Editing a nanobody against alanine–glyoxylate transaminase

The surface this nanobody covered on alanine–glyoxylate transaminase was formed mainly by two helices, where hydrophobic side chains lay among many acidic residues and a few arginines. All structures and binding effects described here were computed, and confirming them would take experiments.

Target sequence: MASTHALANLDYIEENELQHNAQRVGKFLFDGLKELEDRYDVVGEVRGKGLMIGIEMVKDGETKEPHPDGAVQVLEACKEQGLLIGKGGLYGNALRLAPPLIVTEEDAARAIETLDVAFGRVQEGVL

Starting nanobody: EVQLVESGGGVVQPGGSLRLSCVASRIDFDEYYMAWYRQTPGNQRDWLATITRFGLIFYADSVKGRFTVSRDNAKNTVYLQMNSLRPEDTALYYCRDLRDNYWGQGTLVTVSS

This is the structural model for those sequences.
């Protein structure tokens, strides 16, 4: 009983610290992606839900017409740079990032740069 | 072709401060992410900080609170203000442009009594 409780407490403490780190760095990542939302019409919305960040790809910021091909382009550009992100949503235009519990600020900075380049490529293709 | 020139390195006592500069020869500098790295002999270059093209700044844990990055887009320059320097900060310091992946020649910082 005591050994089991001690092990559970240590696991809980470690998990909580890892989640706190992910939330902290995730906020930096989110802030950077919100800057990109303001700069690219093809980025319709960036929003967070818990530790997950969602990015809606659209053909323009006014109509918010879904851009599933743009989402695929971003996913492939990220994969080329070693950034693995998810894709989904009803129209296939939603990208999902969930930072790993051991994420660093270096990882966040690199992710923002990778997405900046990818969004720029998609935006040039729409024009 | 981008050229990056670091300067401001030198010898300083522990607890001291230095300000490094990196001047880029690019007309569209304000569209670029810039980063600082350092390298000790026989080791890889360690990432220190990145400043985005829109001014958001990321730091390595080892320098957070001691080092500050800034940029002056009118002068095509990124700065690294280093405070509370320690002997383990002794290294060759590089700036790097992240869009085209160019590196400067580096500037040497020695922290020694």
């Amino acid at each position: 009983m005591a050994s089991t409780h001690a092990l559970a407490n240590l696991d809980y403490i470690e998990e909580n610290e890892l989640q706190h780190n992910a939330q902290r760095v995730g906020k930096f990542l989110f802030d950077g992606l919100k800057e990109l939302e303001d700069r690219y019409d093809v980025v319709g919305e960036v929003r967070g839900k818990g530790l997950m960040i969602g990015i809606e790809m659209v053909k323009d910021g006014e109509t918010k017409e879904p851009h599933p091909d743009g989402a695929v382009q971003v996913l492939e550009a990220c994969k080329e740079q070693g950034l693995l992100i998810g894709k989904g949503g009803l129209y296939g235009n939603a990208l999902r990032l969930a930072p790993p519990l051991i994420v660093t600020e270096e990882d966040a900075a690199r992710a923002i740069e990778t997405l900046d380049v990818a969004f720029g490529r998609v935006q040039e293709g729409v024009l | 072709e981008v050229q990056l020139v670091e300067s401001g390195g030198g010898v300083v006592q522990p607890g001291g401060s230095l300000r490094l500069s990196c001047v880029a020869s690019r007309i569209d500098f304000d569209e670029y992410y810039m980063a600082w790295y350092r390298q000790t002999p026989g080791n890889q270059r360690d990432w220190l900080a990145t400043i985005t093209r829109f001014g958001l700044i990321f730091y390595a844990d080892s320098v957070k609170g001691r080092f500050t990055v800034s940029r002056d887009n009118a002068k095509n320059t990124v700065y690294l203000q280093m405070n509370s320097l320690r002997p383990e900060d002794t290294a060759l310091y590089y700036c790097r442009d992240l869009r085209d992946n160019y590196w400067g020649q580096g500037t040497l910082v020695t922290v020694s009594s």

Residues were numbered sequentially along each chain, not by an antibody scheme. At the start, the binder's CDR2 loop placed Phe54 against target Gly32, Glu35, Leu36 and Arg39, and Phe58 against target Phe28, Glu105, Ala108, Ala109 and Ile112. Binder Tyr33 and Arg53 both engaged target Asp116. Each trial was compared with the working design, the best one found up to that point.

1. Leu98Arg, in CDR3, increased predicted affinity. The leucine had only grazed target Glu113, whereas the arginine lay against it and formed a salt bridge. That pairing probably outweighed the cost of bringing a positive charge near target Arg110. The edit entered the working design.

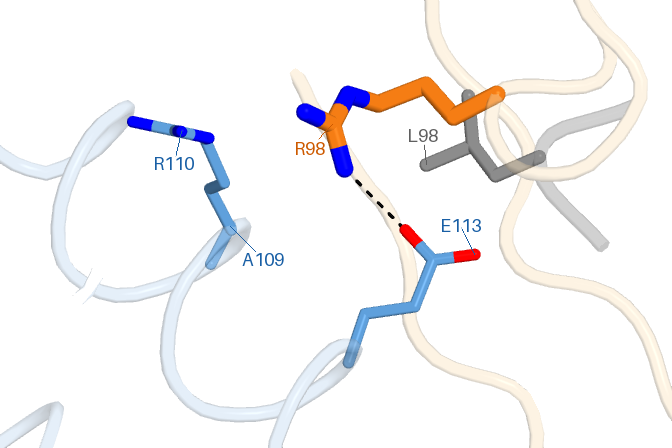
Leu98Arg, with the old side chain in gray, the new one in orange, and target Ala109, Arg110 and Glu113 in blue. Only one of the repeated predictions is pictured each time, with dashes for its possible hydrogen bonds; the text goes by what most predictions agree on, which may be fewer bonds.

2. With Leu56Tyr and Phe58His, both in CDR2, computed binding went down sharply. Leu56 had rested on target Asp31, and Phe58 had spanned both helices, but the variant could not be placed reliably. A more polar histidine may have suited that largely hydrophobic patch poorly, although the tyrosine could also have contributed. Neither edit was kept.

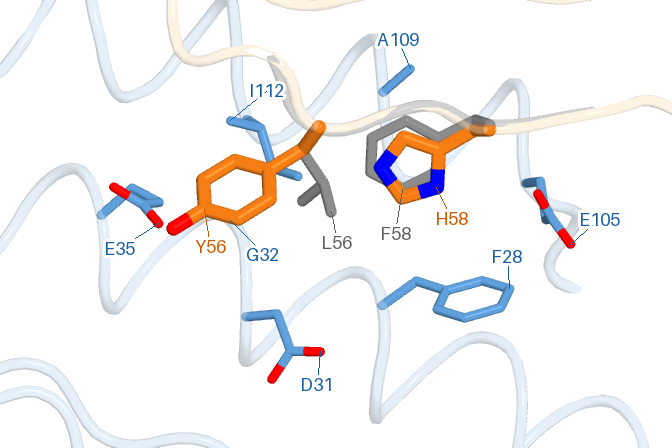
Leu56Tyr and Phe58His overlaid on the earlier design's pose, near target Phe28, Asp31 and Ile112.

3. Arg99Val, in CDR3, left predicted affinity essentially unchanged. Both side chains only brushed target Glu113, so the arginine's charge apparently added little here. The working design retained Arg99.

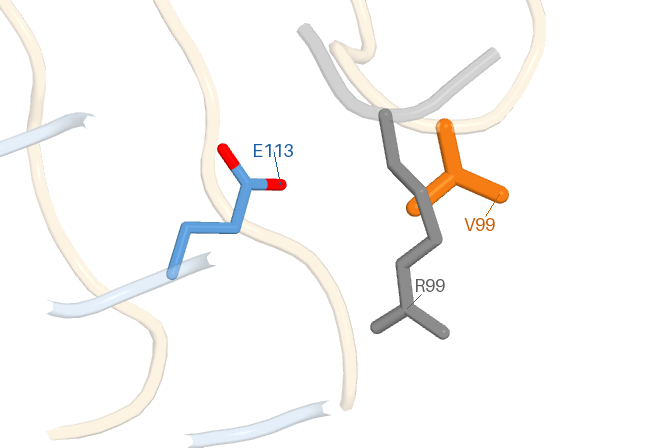
Arg99Val beside target Glu113.

4. Tyr33Met in CDR1 and Phe54Ser in CDR2 greatly decreased predicted affinity. Methionine still met target Ile112 and Asp116, but lost the tyrosine's hydrogen bond to Asp116 and its contact with Glu113. Serine traded the phenylalanine's broad packing for a hydrogen bond to target Glu35. The pose shifted, with binder Thr52 also bonding to Glu35 and binder Thr50 leaving target Ala109. The new polar contacts seemed a poor exchange for two rings, and the pair was dropped.

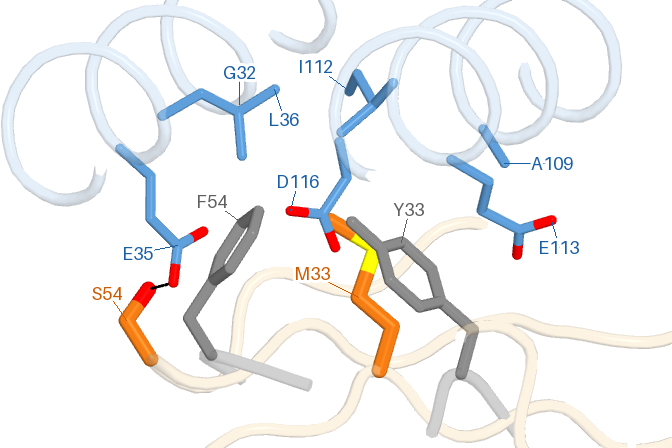
Tyr33Met and Phe54Ser with target Glu35, Leu36, Ile112 and Asp116.

5. After Thr52Ile, in CDR2, computed binding went down steeply. The threonine had made no consistent contact with the target, and the variant had no dependable pose, so the contacts did not explain the loss. The working design stayed as it was.

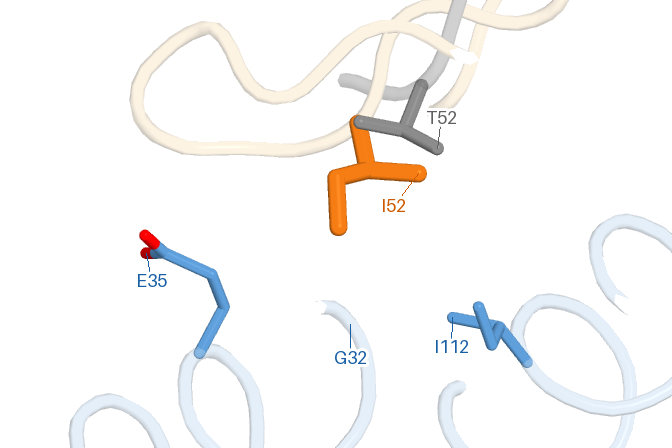
Thr52Ile near target Gly32, Glu35 and Ile112.

6. Leu56Ile in CDR2 and Arg98Met in CDR3 decreased predicted affinity. Isoleucine gave up the leucine's contact with target Asp31 and only skimmed Glu35. Methionine, long but uncharged, lost the salt bridge and scarcely reached target Arg110 and Glu113. Either loss could have accounted for the decline, and both edits were discarded.

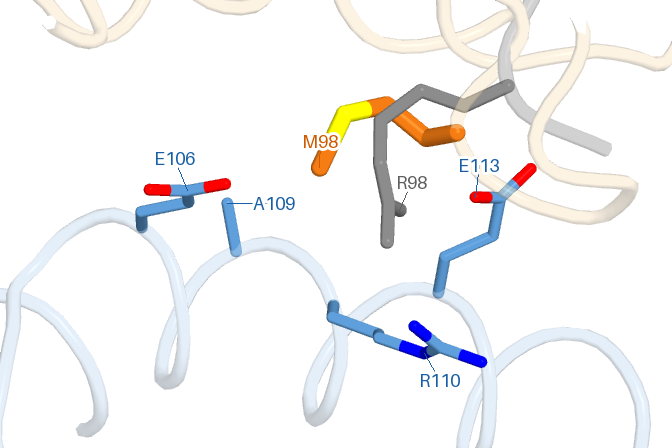
Arg98Met with target Glu106, Arg110 and Glu113.

7. When Tyr33His in CDR1 was paired with Leu56Met in CDR2, computed binding went up. The smaller histidine no longer touched target Ile112, but preserved the contact with Glu113 and the hydrogen bond to Asp116. Methionine kept the leucine's contact with target Asp31 and added Phe28 and Gly32. Its flexible, unbranched chain may have followed the helix surface better, though the trial did not separate the two edits. Both were carried forward.

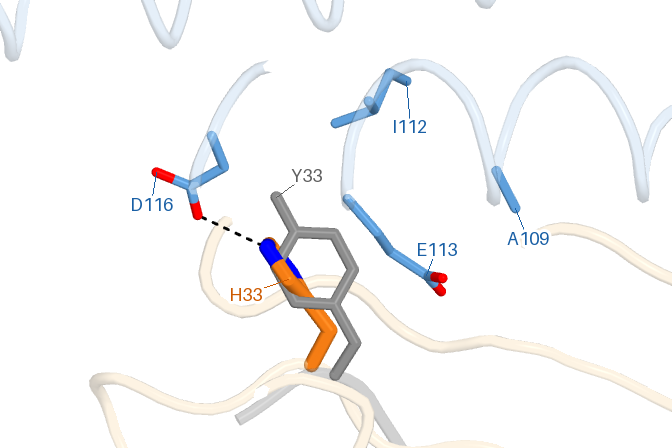
Tyr33His with target Ile112, Glu113 and Asp116.

8. The CDR2 edits Phe54Trp and Phe58Tyr brought a large decrease in predicted affinity. Tryptophan met the same target residues as Phe54 did in the working design: Glu35, Leu36, Arg39 and Ile112. Tyrosine gained a hydrogen bond to the backbone of target Phe28 but lost Ile112, while binder Met56 lost its contact with Phe28. The larger rings may have disturbed a close fit, and both phenylalanines stayed.

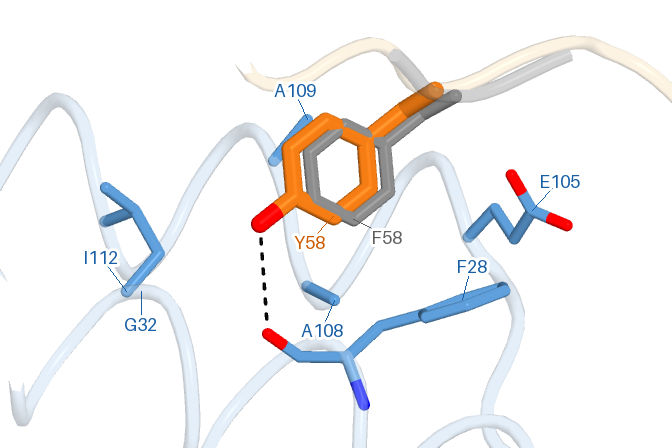
Phe58Tyr among target Phe28, Glu105, Ala109 and Ile112.

9. His33Lys in CDR1 and Met56Phe in CDR2 sent computed binding far down. With no trustworthy pose, it was unclear what became of the histidine's bond to target Asp116 or the methionine's packing around target Phe28. A flexible amine had replaced a ring and a rigid ring had replaced a flexible chain, so either could have fitted badly. Neither was adopted.

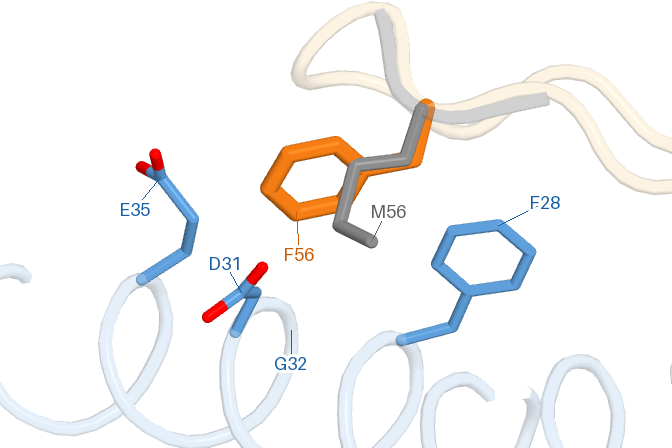
Met56Phe overlaid on the earlier design's pose, beside target Phe28, Asp31, Gly32 and Glu35.

10. With Tyr32Arg in CDR1 and Arg98Glu in CDR3, predicted affinity decreased. Binder position 32 made no lasting target contact before or after. Glu98 still lay against target Glu113, but like charges now faced each other where the salt bridge had been. Repulsion was a plausible cause, though an indirect effect of Tyr32Arg could not be excluded. The pair was set aside.

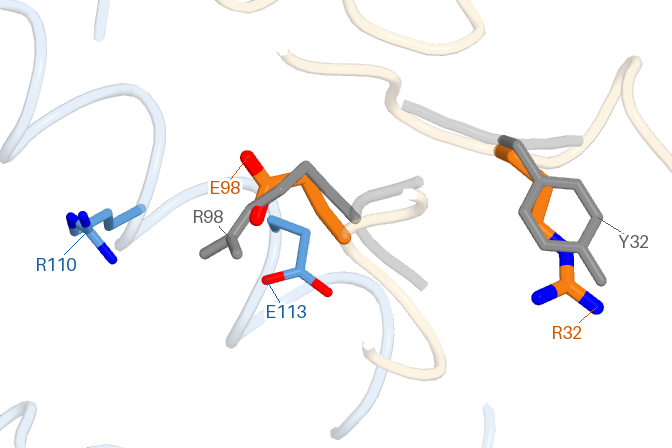
Arg98Glu and Tyr32Arg, shown with target Arg110 and Glu113.

11. Phe58Lys in CDR2 and Arg98Tyr in CDR3 drove computed binding down a long way. Lysine still reached target Phe28 and Glu105 but lost the hydrophobic Ala108, Ala109 and Ile112. Tyrosine rested on target Ala109, Arg110 and Glu113 without a salt bridge. Elsewhere, binder Tyr37 gained packing and a hydrogen bond with target Glu106, but binder Tyr59 and Lys64 lost their bonds to target Glu105, and binder Arg96 approached the like-charged target Arg110. The losses apparently outweighed the gains, and neither edit was kept.

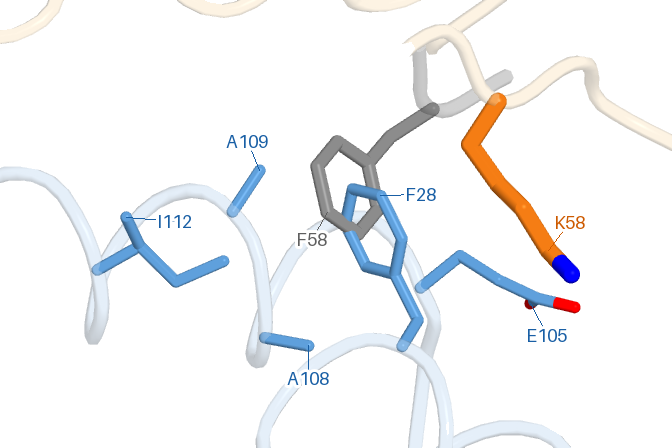
Phe58Lys with target Phe28, Glu105, Ala108 and Ile112.

12. His33Arg, in CDR1, decreased predicted affinity severely. Histidine had touched target Glu113 and hydrogen-bonded to Asp116, whereas the arginine variant found no convincing placement. Although a positive charge generally suits acidic neighbours, the result suggested that shape and hydrogen-bond geometry mattered more at this position. His33 remained.

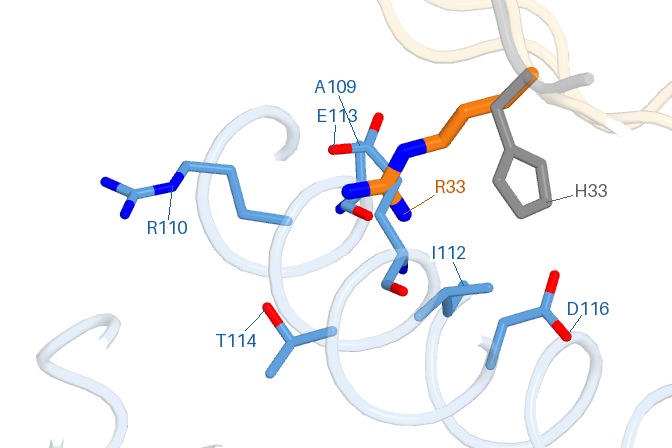
His33Arg overlaid on the earlier design's pose, near target Arg110, Glu113 and Asp116.

13. Following Phe54Leu and Phe58His in CDR2, computed binding went down markedly. The phenylalanines had covered hydrophobic surface including target Phe28, Leu36 and Ile112, and the variant's pose was too uncertain to assign new contacts. Smaller side chains may have covered that surface poorly, but as in trial 2, Phe58His was not tested alone. Both edits were dropped.

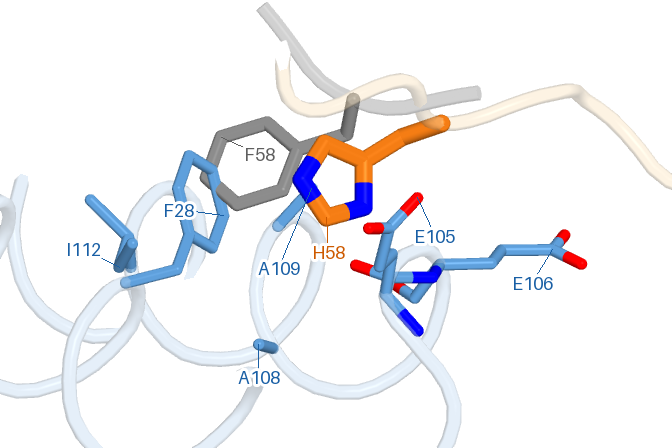
Phe58His among target Phe28, Glu105, Ala109 and Ile112.

14. Thr52Ile and Ile57Thr, both in CDR2, increased predicted affinity. Ile52 made a hydrophobic contact with target Ile112 where threonine had had no regular partner, while binder position 57 only grazed target Glu105 before and after. Thr52Ile alone had fared very badly in trial 5, so its effect seemed to depend on its surroundings. The difference could have come from Thr57 or from the His33 and Met56 acquired in between. Both edits joined the working design.

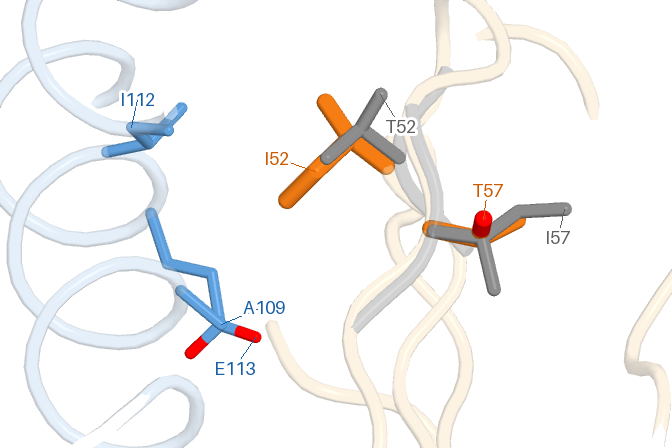
Thr52Ile and Ile57Thr with target Ala109, Ile112 and Glu113.

15. With Thr57His in CDR2 and Arg99Tyr in CDR3, computed binding went down. Histidine, like threonine, hardly reached target Glu105. Tyrosine settled against target Val117, whereas the arginine had held no stable contact in the working design. These contacts did not account for the decline, and the edits were left out.

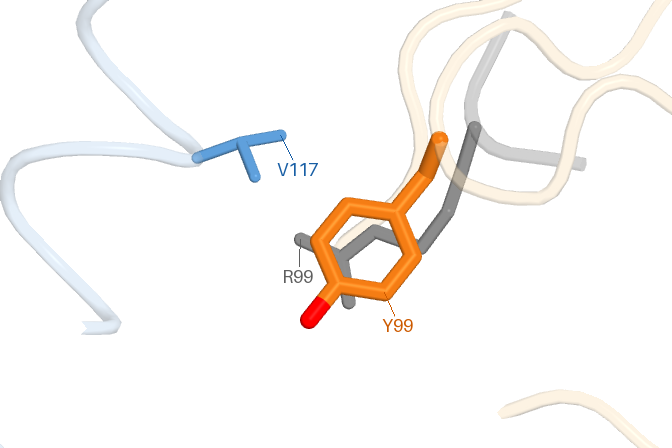
Arg99Tyr beside target Val117.

16. Phe54Val in CDR2, combined with Arg99Tyr in CDR3, greatly decreased predicted affinity. The variant could not be positioned with any certainty. Valine was probably too short to replace the ring across target Gly32, Glu35, Leu36 and Arg39, although Arg99Tyr may have shared in the loss. The working design was unchanged.

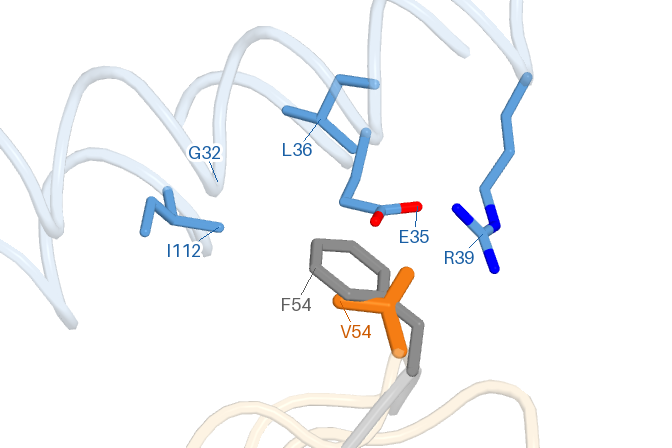
Phe54Val overlaid on the earlier design's pose, with target Gly32, Glu35, Leu36 and Arg39.

The best design overall came from trial 14. It carried Tyr33His, Thr52Ile, Leu56Met, Ile57Thr and Leu98Arg, its interface was modelled with confidence, and its predicted affinity was far above that of the start.

Final nanobody: EVQLVESGGGVVQPGGSLRLSCVASRIDFDEYHMAWYRQTPGNQRDWLATIIRFGMTFYADSVKGRFTVSRDNAKNTVYLQMNSLRPEDTALYYCRDRRDNYWGQGTLVTVSS

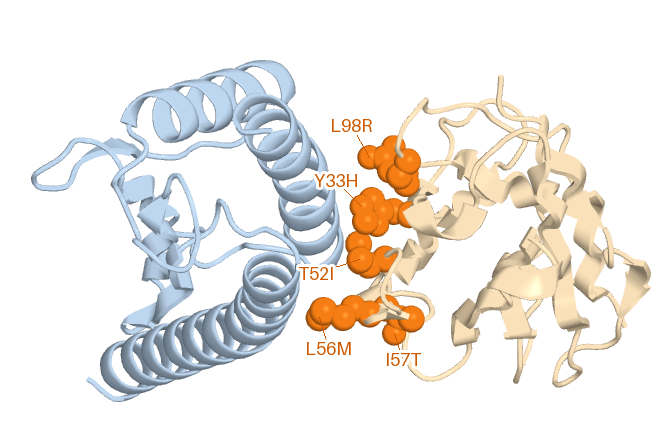
The whole final complex, with the target in pale blue, the binder in pale orange, and side chains that differ from the start as orange spheres.

For this target, the predictions favored a hydrophobic CDR2 centre. Binder Phe54 lay around target Leu36, and binder Phe58 spanned target Phe28 and Ile112. Every variant that replaced either ring lost much computed binding, although always with a second edit present. Beside them, the favored binder had a flexible methionine at 56 and an isoleucine at 52, the latter only in company with His33, Met56 and Thr57.

Around that centre, the predictions favored well-placed partners for the target's acids: a hydrogen-bonding ring at binder position 33 for Asp116, and an arginine at binder position 98 for Glu113. The binder's Arg53 paired with target Asp116, and its Trp47, Tyr59 backbone and Lys64 met target Glu105, though none of these was edited. The predictions argued against resizing the two phenylalanines or making them polar, putting long positive side chains at 33, or giving up the positive charge at 98.